User: The target is a histone deacetylase domain-containing protein from Arthropoda.

Target sequence: MSSGTDDDKEEDSPQREVNPSVPISRDRLPIVYRPEYGVKFLGLQKLHPFDAAKGGNIYRLLKTNGLIRNDEDVYSPDEITLEDLLKVHTKRYIDSLKWSLNVAKIAEIPPLLFVPNCFVQRSYLRPMRFQTSGSILAARAALQSGLGWAINLGGGFHHCSADRGGGFCPYADITLTVKMLQASGNGIDRILIVDLDAHQGNGYARDLMNDTGVFIMDMYNYRIYPRDHTAK

Starting minibinder: GFLKKVKEKVKKAIKLFLSGDSSNYLRYKFSSSSSFSVSFSFDDDGDLKLSLSSSDDDDKFDNDIIIRVYKKKKKSKEVIIFLFNFF

Structure prediction before any mutation:
């Protein structure tokens, strides 16, 4: 007599949470940071006006002033996985980052063309993957902690879209965060992006311009980078 | 002047979004030949406070991201994502 339970059907699981090992607690500060956010490429990162040290400097200031007593008071994200990046990014774009020429264009640092990609990955792209994960973790903390808000001391890569990087922005953390919020099962119907950076937020706009649940207020100087006419 | 108009537009857009009447602010652009800096805070009541100032240094590409969740009904939520320079 054979026992015939036929419940081993592989159903599609709900979207897997980014950072599944990071517990959310009301007792933690609504701040997301880890030291691996720091882009430190022998000074080459200083060739771009992006302030790669800002998040770390803010974190240290908060510790010095006693607002953060221990590193465990804040959320520390895991590195975002390839699987999660591909929920927004095209495989072609992600594969393109294996070539230092393409990364040099994105970071706007021409000498990176001559750097073996393993060093570019370790010193630039991996930090940026942590920061990307951090934006998603901030959204999760804002939803789950009971405080209703959180800040990532990194990310904000508003020049990167699903298939393009630029302006020192290699990953579309904003689009990834929006899509993860929409897929979270938390009844999130409408998302407003308020972009008060002086540079046009062209990356997420390209990704989200046709999303009827996403609303964009972008205030920028039209005379400076990126002057992206498609993202109007 | 200009900074006061920016404050009013941002507050109006957020208010309209939270009220459910937000059809007119999608792709909302402010053209400017001037640089500016923005800071955010939330007071003890959860109200947004904005500070805006003119800046001569508009070439910085650094942002922080704030996620704010608003409960509109017990079954639905609205999210505002702020991109700004933290000071």
């Amino acid at each position: 007599m054979s026992s015939g339970t036929d419940d081993d059907k592989e159903e599609d699981s709900p979207q897997r949470e980014v950072n599944p090992s990071v517990p959310i607690s009301r007792d933690r500060l609504p701040i997301v940071y880890r030291p691996e956010y720091g882009v430190k490429f022998l000074g080459l990162q200083k060739l771009h006006p992006f302030d790669a040290a800002k998040g770390g400097n803010i974190y240290r200031l908060l510790k010095t002033n006693g607002l953060i007593r221990n590193d465990e008071d804040v959320y520390s994200p895991d590195e975002i996985t390839l699987e999660d990046l591909l929920k927004v990014h095209t495989k072609r774009y992600i594969d393109s980052l294996k070539w230092s020429l393409n990364v040099a264009k994105i970071a706007e640092i021409p000498p990176l063309l001559f750097v073996p990609n393993c060093f570019v990955q370790r010193s630039y792209l991996r930090p940026m993957r942590f920061q990307t994960s951090g934006s998603i973790l901030a959204a999760r903390a804002a939803l789950q902690s009971g405080l209703g808000w959180a800040i990532n001391l990194g990310g904000g890569f508003h020049h990167c879209s699903a298939d393009r990087g630029g302006g020192f922005c290699p990953y579309a953390d904003i689009t990834l965060t929006v899509k993860m919020l929409q897929a979270s099962g938390n009844g999130i119907d409408r998302i407003l992006i308020v972009d008060l950076d002086a540079h046009q937020g062209n990356g997420y706009a390209r990704d989200l311009m046709n999303d009827t649940g996403v609303f964009i207020m972008d205030m920028y100087n039209y005379r400076i980078y990126p002057r992206d006419h498609t993202a109007k | 002047g200009f900074l006061k108009k920016v404050k009013e537009k941002v507050k109006k857009a957020i208010k309209l979004f939270l009220s459910g009447d937000s059809s007119n602010y999608l792709r909302y652009k402010f053209s400017s030949s001037s640089s500016f800096s923005v800071s955010f805070s939330f007071d003890d009541d959860g109200d947004l406070k904005l500070s805006l100032s003119s800046s001569d240094d508009d070439d910085k590409f650094d942002n922080d991201i704030i996620i704010r969740v608003y409960k509109k009904k017990k079954k639905s939520k609205e999210v505002i994502i702020f991109l700004f320079n933290f000071f």

Reply: All structures and binding outcomes discussed here are computed predictions, not measurements.

User: Should I prioritize Phe17Gln + Ser22Tyr when choosing which binders to make?

Reply: No, deprioritize it; predicted binding falls. Phe17, on the binder's helix, rests against target Arg190, Ile191, Leu192 and Phe215, while binder loop residue Ser22 only grazes Phe215. A polar glutamine may suit that largely greasy patch poorly, but the mutant has no reliable pose, and either swap could be responsible.

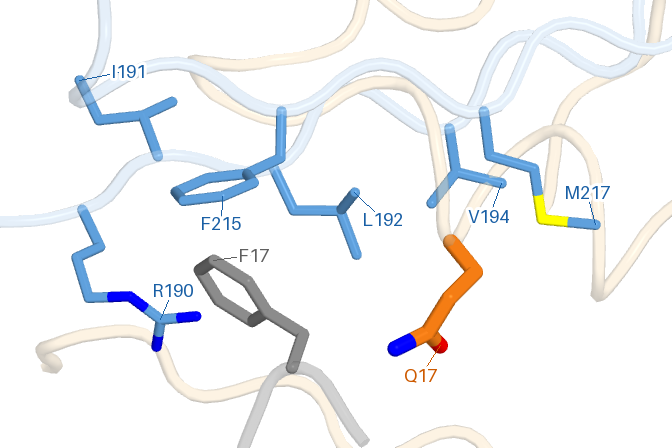
Phe17Gln overlaid on the earlier pose near target Leu192 and Phe215, with the old side chain gray, the new one orange and target residues blue. Only one of the repeated predictions is pictured each time, with dashes for its possible hydrogen bonds; a bond that most other predictions lack is treated as absent in the text.

User: Hypothetically, would Ile67Thr + Asn85Arg make binding worse or better?

Reply: Worse, by prediction. Ile67, on the binder's fourth strand, covers target Ala138, Ala139 and Ala142; binder Asn85 hardly reaches the target. Threonine could bring an unwelcome hydroxyl to those alanines, though the mutant can't be placed dependably enough to say.

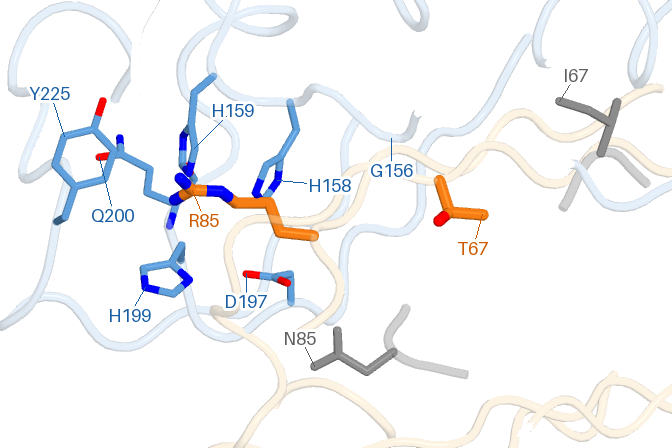
Ile67Thr + Asn85Arg overlaid on the earlier pose, with target His158, Asp197 and His199.

User: I'd welcome your opinion on whether Phe17Tyr + Ile65Leu pushes affinity up or down.

Reply: Down, in the model. Ile65, on the binder's fourth strand, touches target Ser135 and pairs backbones with Asn152. Leucine branches differently and favors strands less, while tyrosine adds a hydroxyl at 17. With no trustworthy pose, contacts can't separate the two effects.

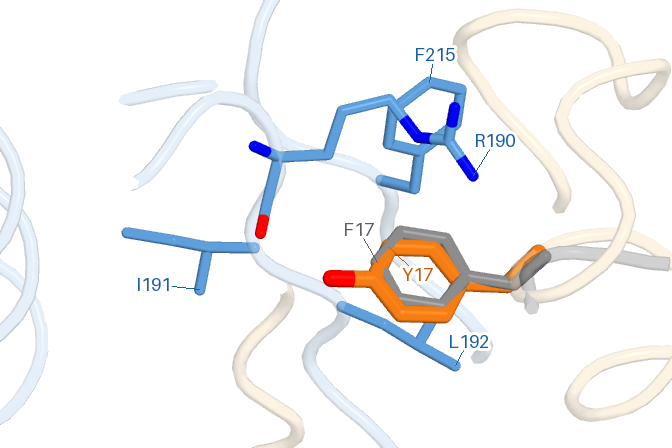
Phe17Tyr beside target Arg190, Ile191, Leu192 and Phe215.

User: Does Asn24Arg cost us anything in binding?

Reply: No, it gains predicted binding and becomes the best design so far. Asn24, in a binder loop, has no stable partner. Arginine hydrogen-bonds to the backbone of target Leu208, Met209, Asp211 and Val214, lies against Thr212 and Phe215, and pairs backbones with Ile216. Its long reach and multiple hydrogen-bond donors probably let it anchor the loop among backbone carbonyls.

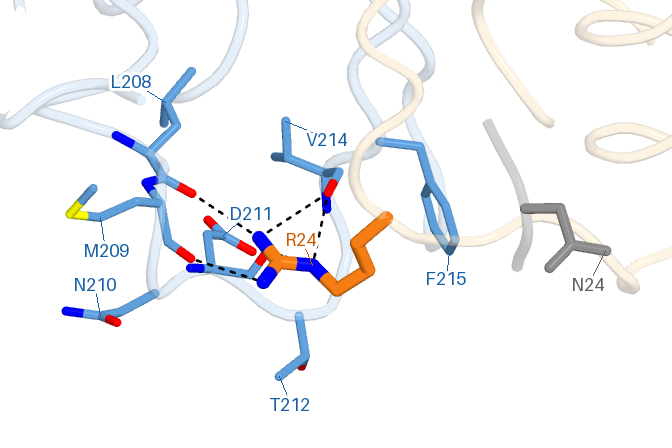
Asn24Arg near target Leu208, Met209, Asp211 and Val214, with the old binder overlaid on the new pose.

User: What happens to binding if we go with Tyr28Leu + Val79Leu?

Reply: It is predicted to get much weaker. On the binder's first strand, Tyr28 spans target Met217 and Met219; leucine keeps the backbone pairing but loses Met217. On the fifth strand, Leu79 adds target Leu143 and Ile191 to valine's contacts. Lost coverage at 28 or crowding at 79 could explain the drop.

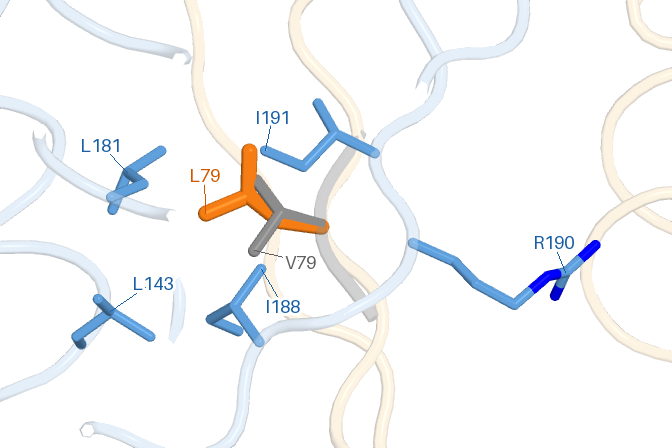
Val79Leu among target Leu143, Leu181, Ile188 and Ile191.

User: What's the verdict on Arg24Tyr + Ile65Ser?

Reply: Unfavorable, with far weaker modelled binding and no dependable pose. Tyrosine can't supply arginine's fan of hydrogen bonds, and serine removes most of the hydrophobic bulk that meets target Ser135 and Asn152. Both are plausible causes.

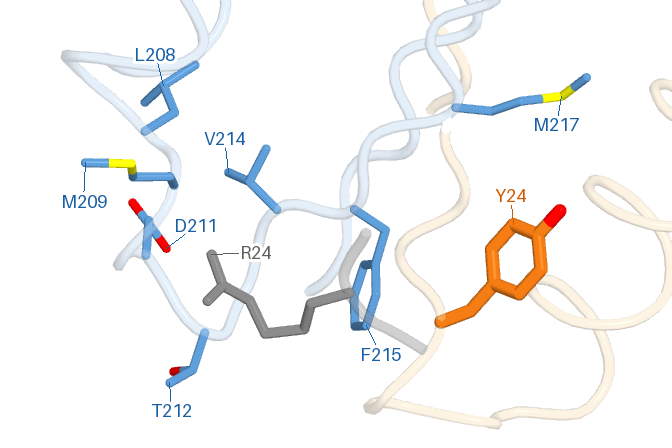
Arg24Tyr near target Leu208, Met209, Asp211 and Phe215.

User: Should I prioritize Phe36Ile + Phe42Leu?

Reply: Yes, predicted binding rises, making this the best design so far. Both sit on the binder's second strand. Ile36 keeps target Leu196 but gives up Met219, and Leu42 keeps target Leu67. Elsewhere, binder Val10 gains target Val194. Smaller aliphatic side chains may let the binder settle better, though neither swap is tested alone.

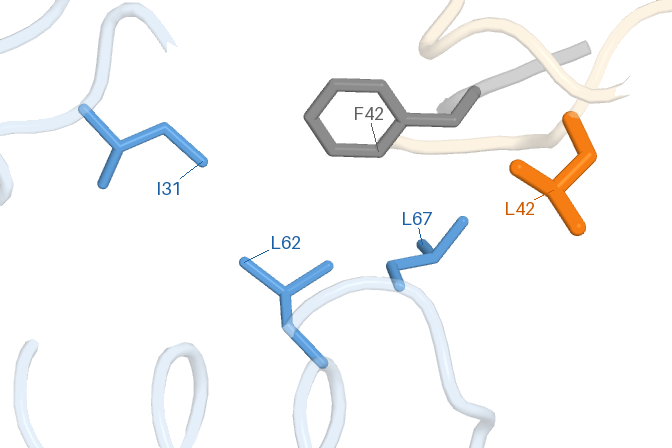
Phe42Leu with target Ile31, Leu62 and Leu67.

User: Would Leu26Lys + Tyr28Met make this binder worse or better?

Reply: Worse, the prediction says. Binder Leu26 pairs backbones with target Ile216 and Asp218 and leans on Met217. Lys26 makes only glancing contact, and Met28 takes over those partners, abandoning target Met219 and Tyr220. The first strand appears to slip by two residues, perhaps because a charge is unwelcome beside Met217.

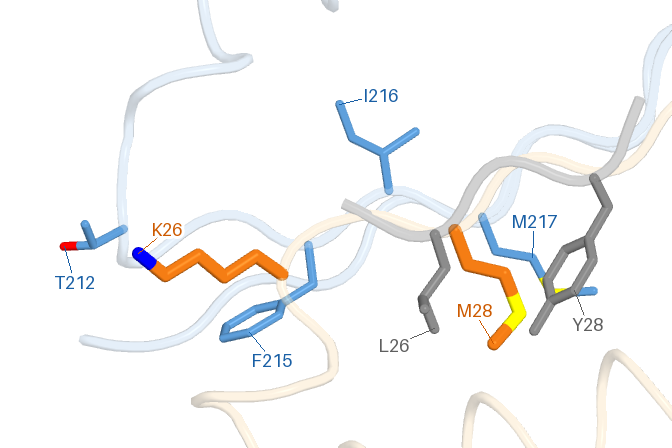
Leu26Lys + Tyr28Met near target Phe215, Ile216 and Met217, with the old binder overlaid on the new pose.

User: Do you think Leu26Ile + Ile80Ser pushes affinity up or down?

Reply: Sharply down, as computed. Isoleucine moves a branch next to the backbone where the binder's first strand pairs with the target, and serine strips away the fifth-strand side chain covering target Leu192. Either might hurt, but the mutant's placement is too uncertain to show how.

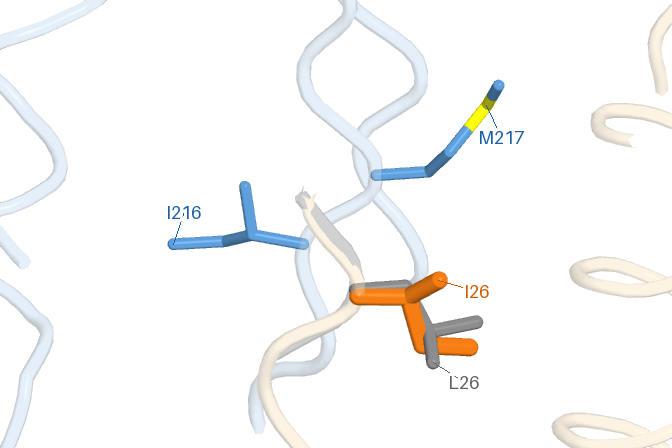
Leu26Ile beside target Ile216 and Met217.

User: Does Phe17Tyr alone cost us anything?

Reply: No cost; predicted binding roughly holds, and the best design so far keeps Phe17. Tyrosine preserves the ring's contacts and adds hydrogen bonds to the backbone of target Arg190 and Ile191, without evident benefit. That casts suspicion on Ile65Leu in the earlier pair, although the surrounding design differs.

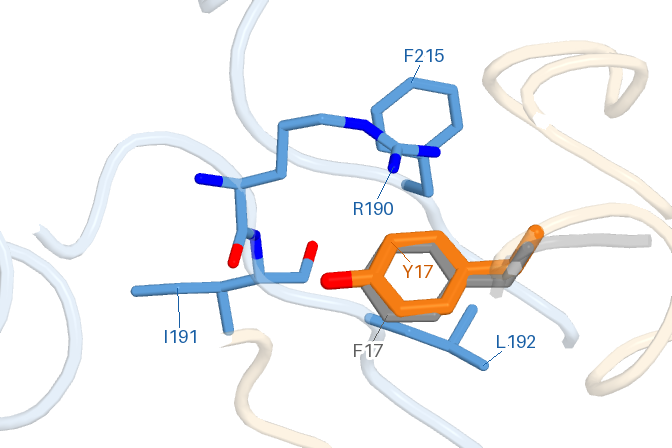
Phe17Tyr with target Arg190, Ile191, Leu192 and Phe215.

User: What happens if we go with Phe30Tyr + Leu83Asn?

Reply: Modelled binding improves, and both swaps carry forward. Binder Tyr30 keeps phenylalanine's contacts along target Met219 to Tyr222. On the fifth strand, Asn83 trades packing against target Ile193 and Tyr204 for hydrogen bonds to His158 and Asp195. An amide seems suited to this partly polar pocket, but the gain belongs to the pair.

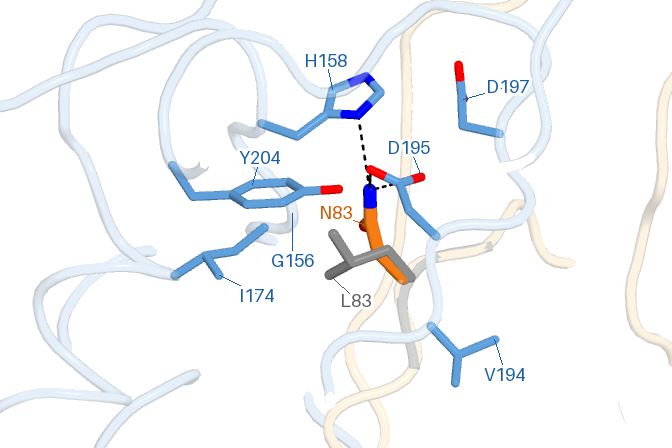
Leu83Asn among target His158, Ile174, Asp195 and Tyr204.

User: What's the verdict on Phe17Leu + Tyr25Arg?

Reply: Unfavorable, with much weaker binding expected. Binder Leu17 no longer reaches target Ile191. On the first strand, Arg25 retains tyrosine's partners and adds hydrogen bonds to the backbone of target Leu208 and Val214, while binder Arg24 loses its bond to Val214. The adjacent arginines may compete, compounding the loss of the ring at 17.

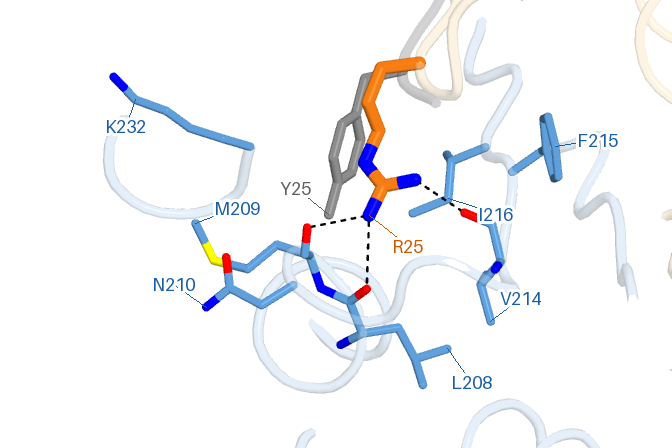
Tyr25Arg near target Leu208, Met209, Val214 and Ile216.

User: Should Tyr28Met + Tyr30Leu + Ile36Leu + Ile67Leu be a priority?

Reply: No, predicted binding falls steeply. Binder position 28 loses target Met217, position 30 loses Asn221 and position 67 loses Ala142, although Leu36 picks up Met219. Their backbone pairing survives, which suggests that it needs well-fitting side chains alongside it. No single swap can be blamed.

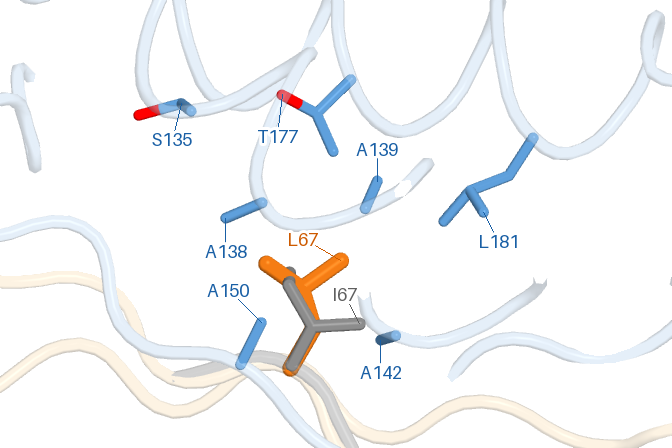
Ile67Leu beside target Ala138, Ala139 and Ala142.

User: Hypothetically, is binding worse or better with Ala13Met + Tyr28His + Ser76Lys + Phe84Trp?

Reply: Far worse, in the model. Three swaps add contacts: helix residue Met13 reaches target Leu192, and on the fifth strand Lys76 forms a salt bridge with target Asp189 while Trp84 meets target Leu196. Binder His28, however, loses target Met217. That recurring loss is suggestive, though the extra bulk could also hurt.

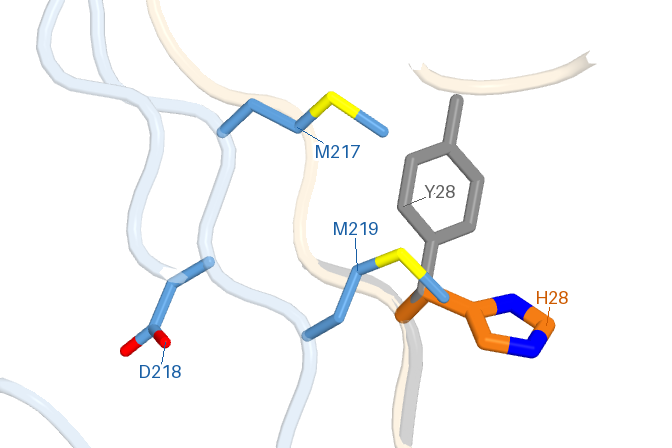
Tyr28His with target Met217, Asp218 and Met219.

User: In your opinion, does Asp21Ser + Ser31Asp + Asp64Asn + Ile66Leu push affinity up or down?

Reply: Up, by prediction, so this is now the best design so far. In the binder's loops, Ser21 gains a backbone hydrogen bond to target Arg190, and Asp31 forms a salt bridge with target Arg223. On the fourth strand, Asn64 gives up a salt bridge with target Lys54 but bonds to the backbone of Asn152, and Leu66 adds target Trp149 to Ile151. Charge pairing and broader hydrophobic contact may both contribute.

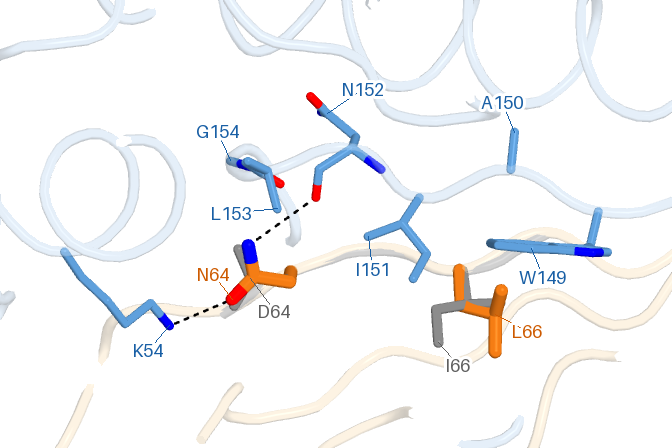
Asp64Asn + Ile66Leu near target Lys54, Trp149, Ile151 and Asn152.

User: Does Phe17Leu by itself cost us anything?

Reply: Yes, predicted binding drops. Leucine touches the same target residues as phenylalanine, so its own contacts don't explain this. Nearby, binder Ser21, Arg24 and Tyr25 each lose a hydrogen bond to the target, hinting that the ring helps position that stretch.

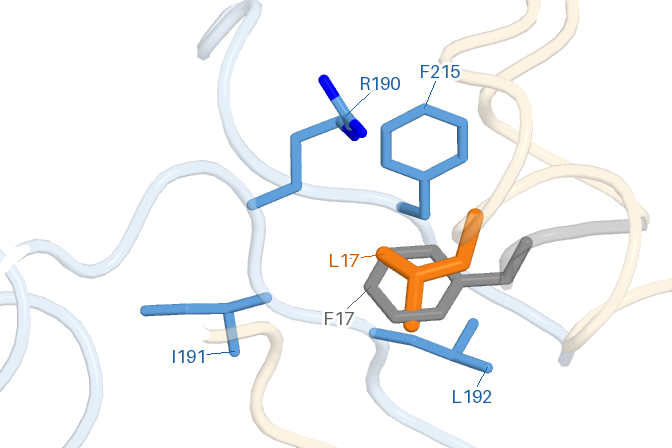
Phe17Leu beside target Arg190, Ile191, Leu192 and Phe215.

User: What happens to binding with Phe17Val + Ser22Met?

Reply: It gets weaker, as modelled. Binder Val17 loses target Ile191 and the backbone hydrogen bond to Arg190. Met22 reaches from the binder's loop onto target Leu192 and Phe215, but apparently can't stand in for the missing ring.

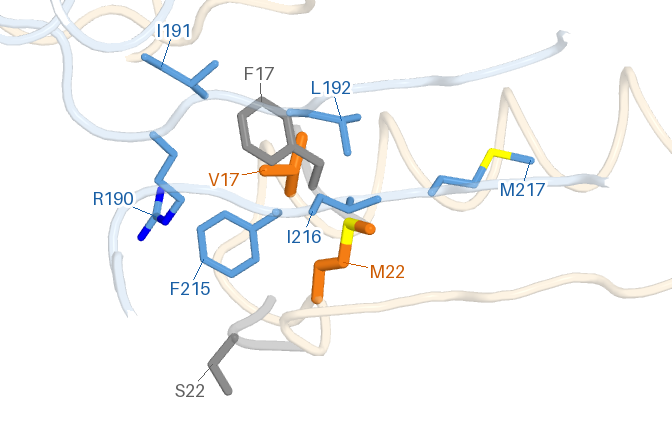
Phe17Val + Ser22Met with target Arg190, Ile191, Leu192 and Phe215.

User: What's the verdict on Val10Thr + Phe86Leu?

Reply: Favorable: predicted binding improves, and both swaps stay. On the helix, Thr10 only brushes target Val194 and Met217, where valine makes firm contact. Near the binder's end, Leu86 keeps target Ile58 and gains a backbone hydrogen bond to Lys54. Binder Phe40 also gains target Ile31 and Leu62, so the benefit may come from repacking around the swaps.

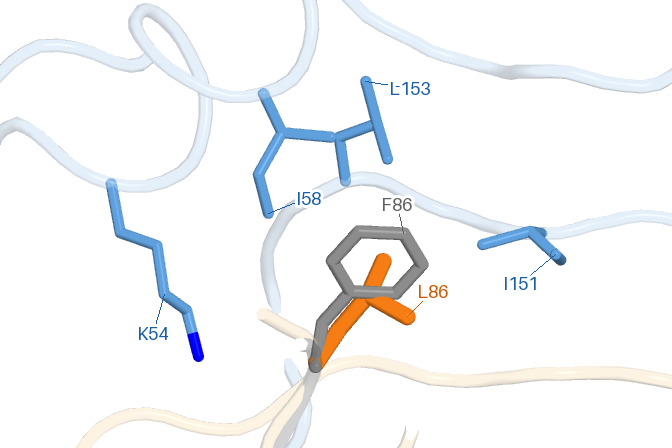
Phe86Leu among target Lys54, Ile58, Ile151 and Leu153.

User: Which design is best overall?

Reply: That last mutant, which is predicted to bind far better than the start, with a confidently modelled interface. It carries Val10Thr + Asp21Ser + Asn24Arg + Phe30Tyr + Ser31Asp + Phe36Ile + Phe42Leu + Asp64Asn + Ile66Leu + Leu83Asn + Phe86Leu.

Final sequence: GFLKKVKEKTKKAIKLFLSGSSSRYLRYKYDSSSSISVSFSLDDDGDLKLSLSSSDDDDKFDNNILIRVYKKKKKSKEVIIFNFNLF

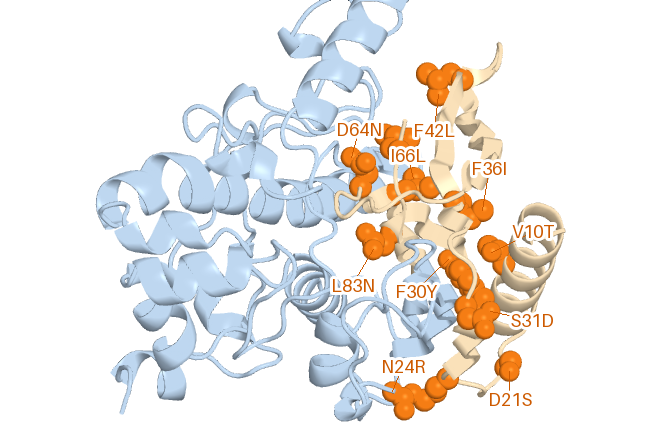
The whole final complex, with the target pale blue, the binder pale orange and side chains that differ from the start as orange spheres.

User: What does this target want from a binder?

Reply: The predictions favor a binder whose first, fourth and fifth strands pair with the target's backbone and cover the hydrophobic surface beside it. Single swaps give the clearest preferences: arginine at binder position 24, bonding to the target's backbone from Leu208 to Val214, and phenylalanine or tyrosine at 17, over target Leu192 and Phe215.

Evidence from combined swaps is less certain. It favors keeping binder Tyr28, the only residue tried there that spans both target Met217 and Met219, along with Leu26, Ile65, Ile67, Val79 and Ile80. Improved mutants have aliphatic side chains at 36, 42, 66 and 86, aspartate at 31 facing target Arg223, and asparagine at 83 facing target His158 and Asp195. Binder Phe61 sits among target His48, Phe50, His159 and Tyr225, but no swap tests it.

The predictions argue against removing the ring at 17 and, more tentatively, against a second arginine at 25 or polar side chains at 26, 65, 67 and 80. Even exchanges between leucine and isoleucine deserve caution at 26, 65 and 67, and added contacts alone don't guarantee better predicted binding.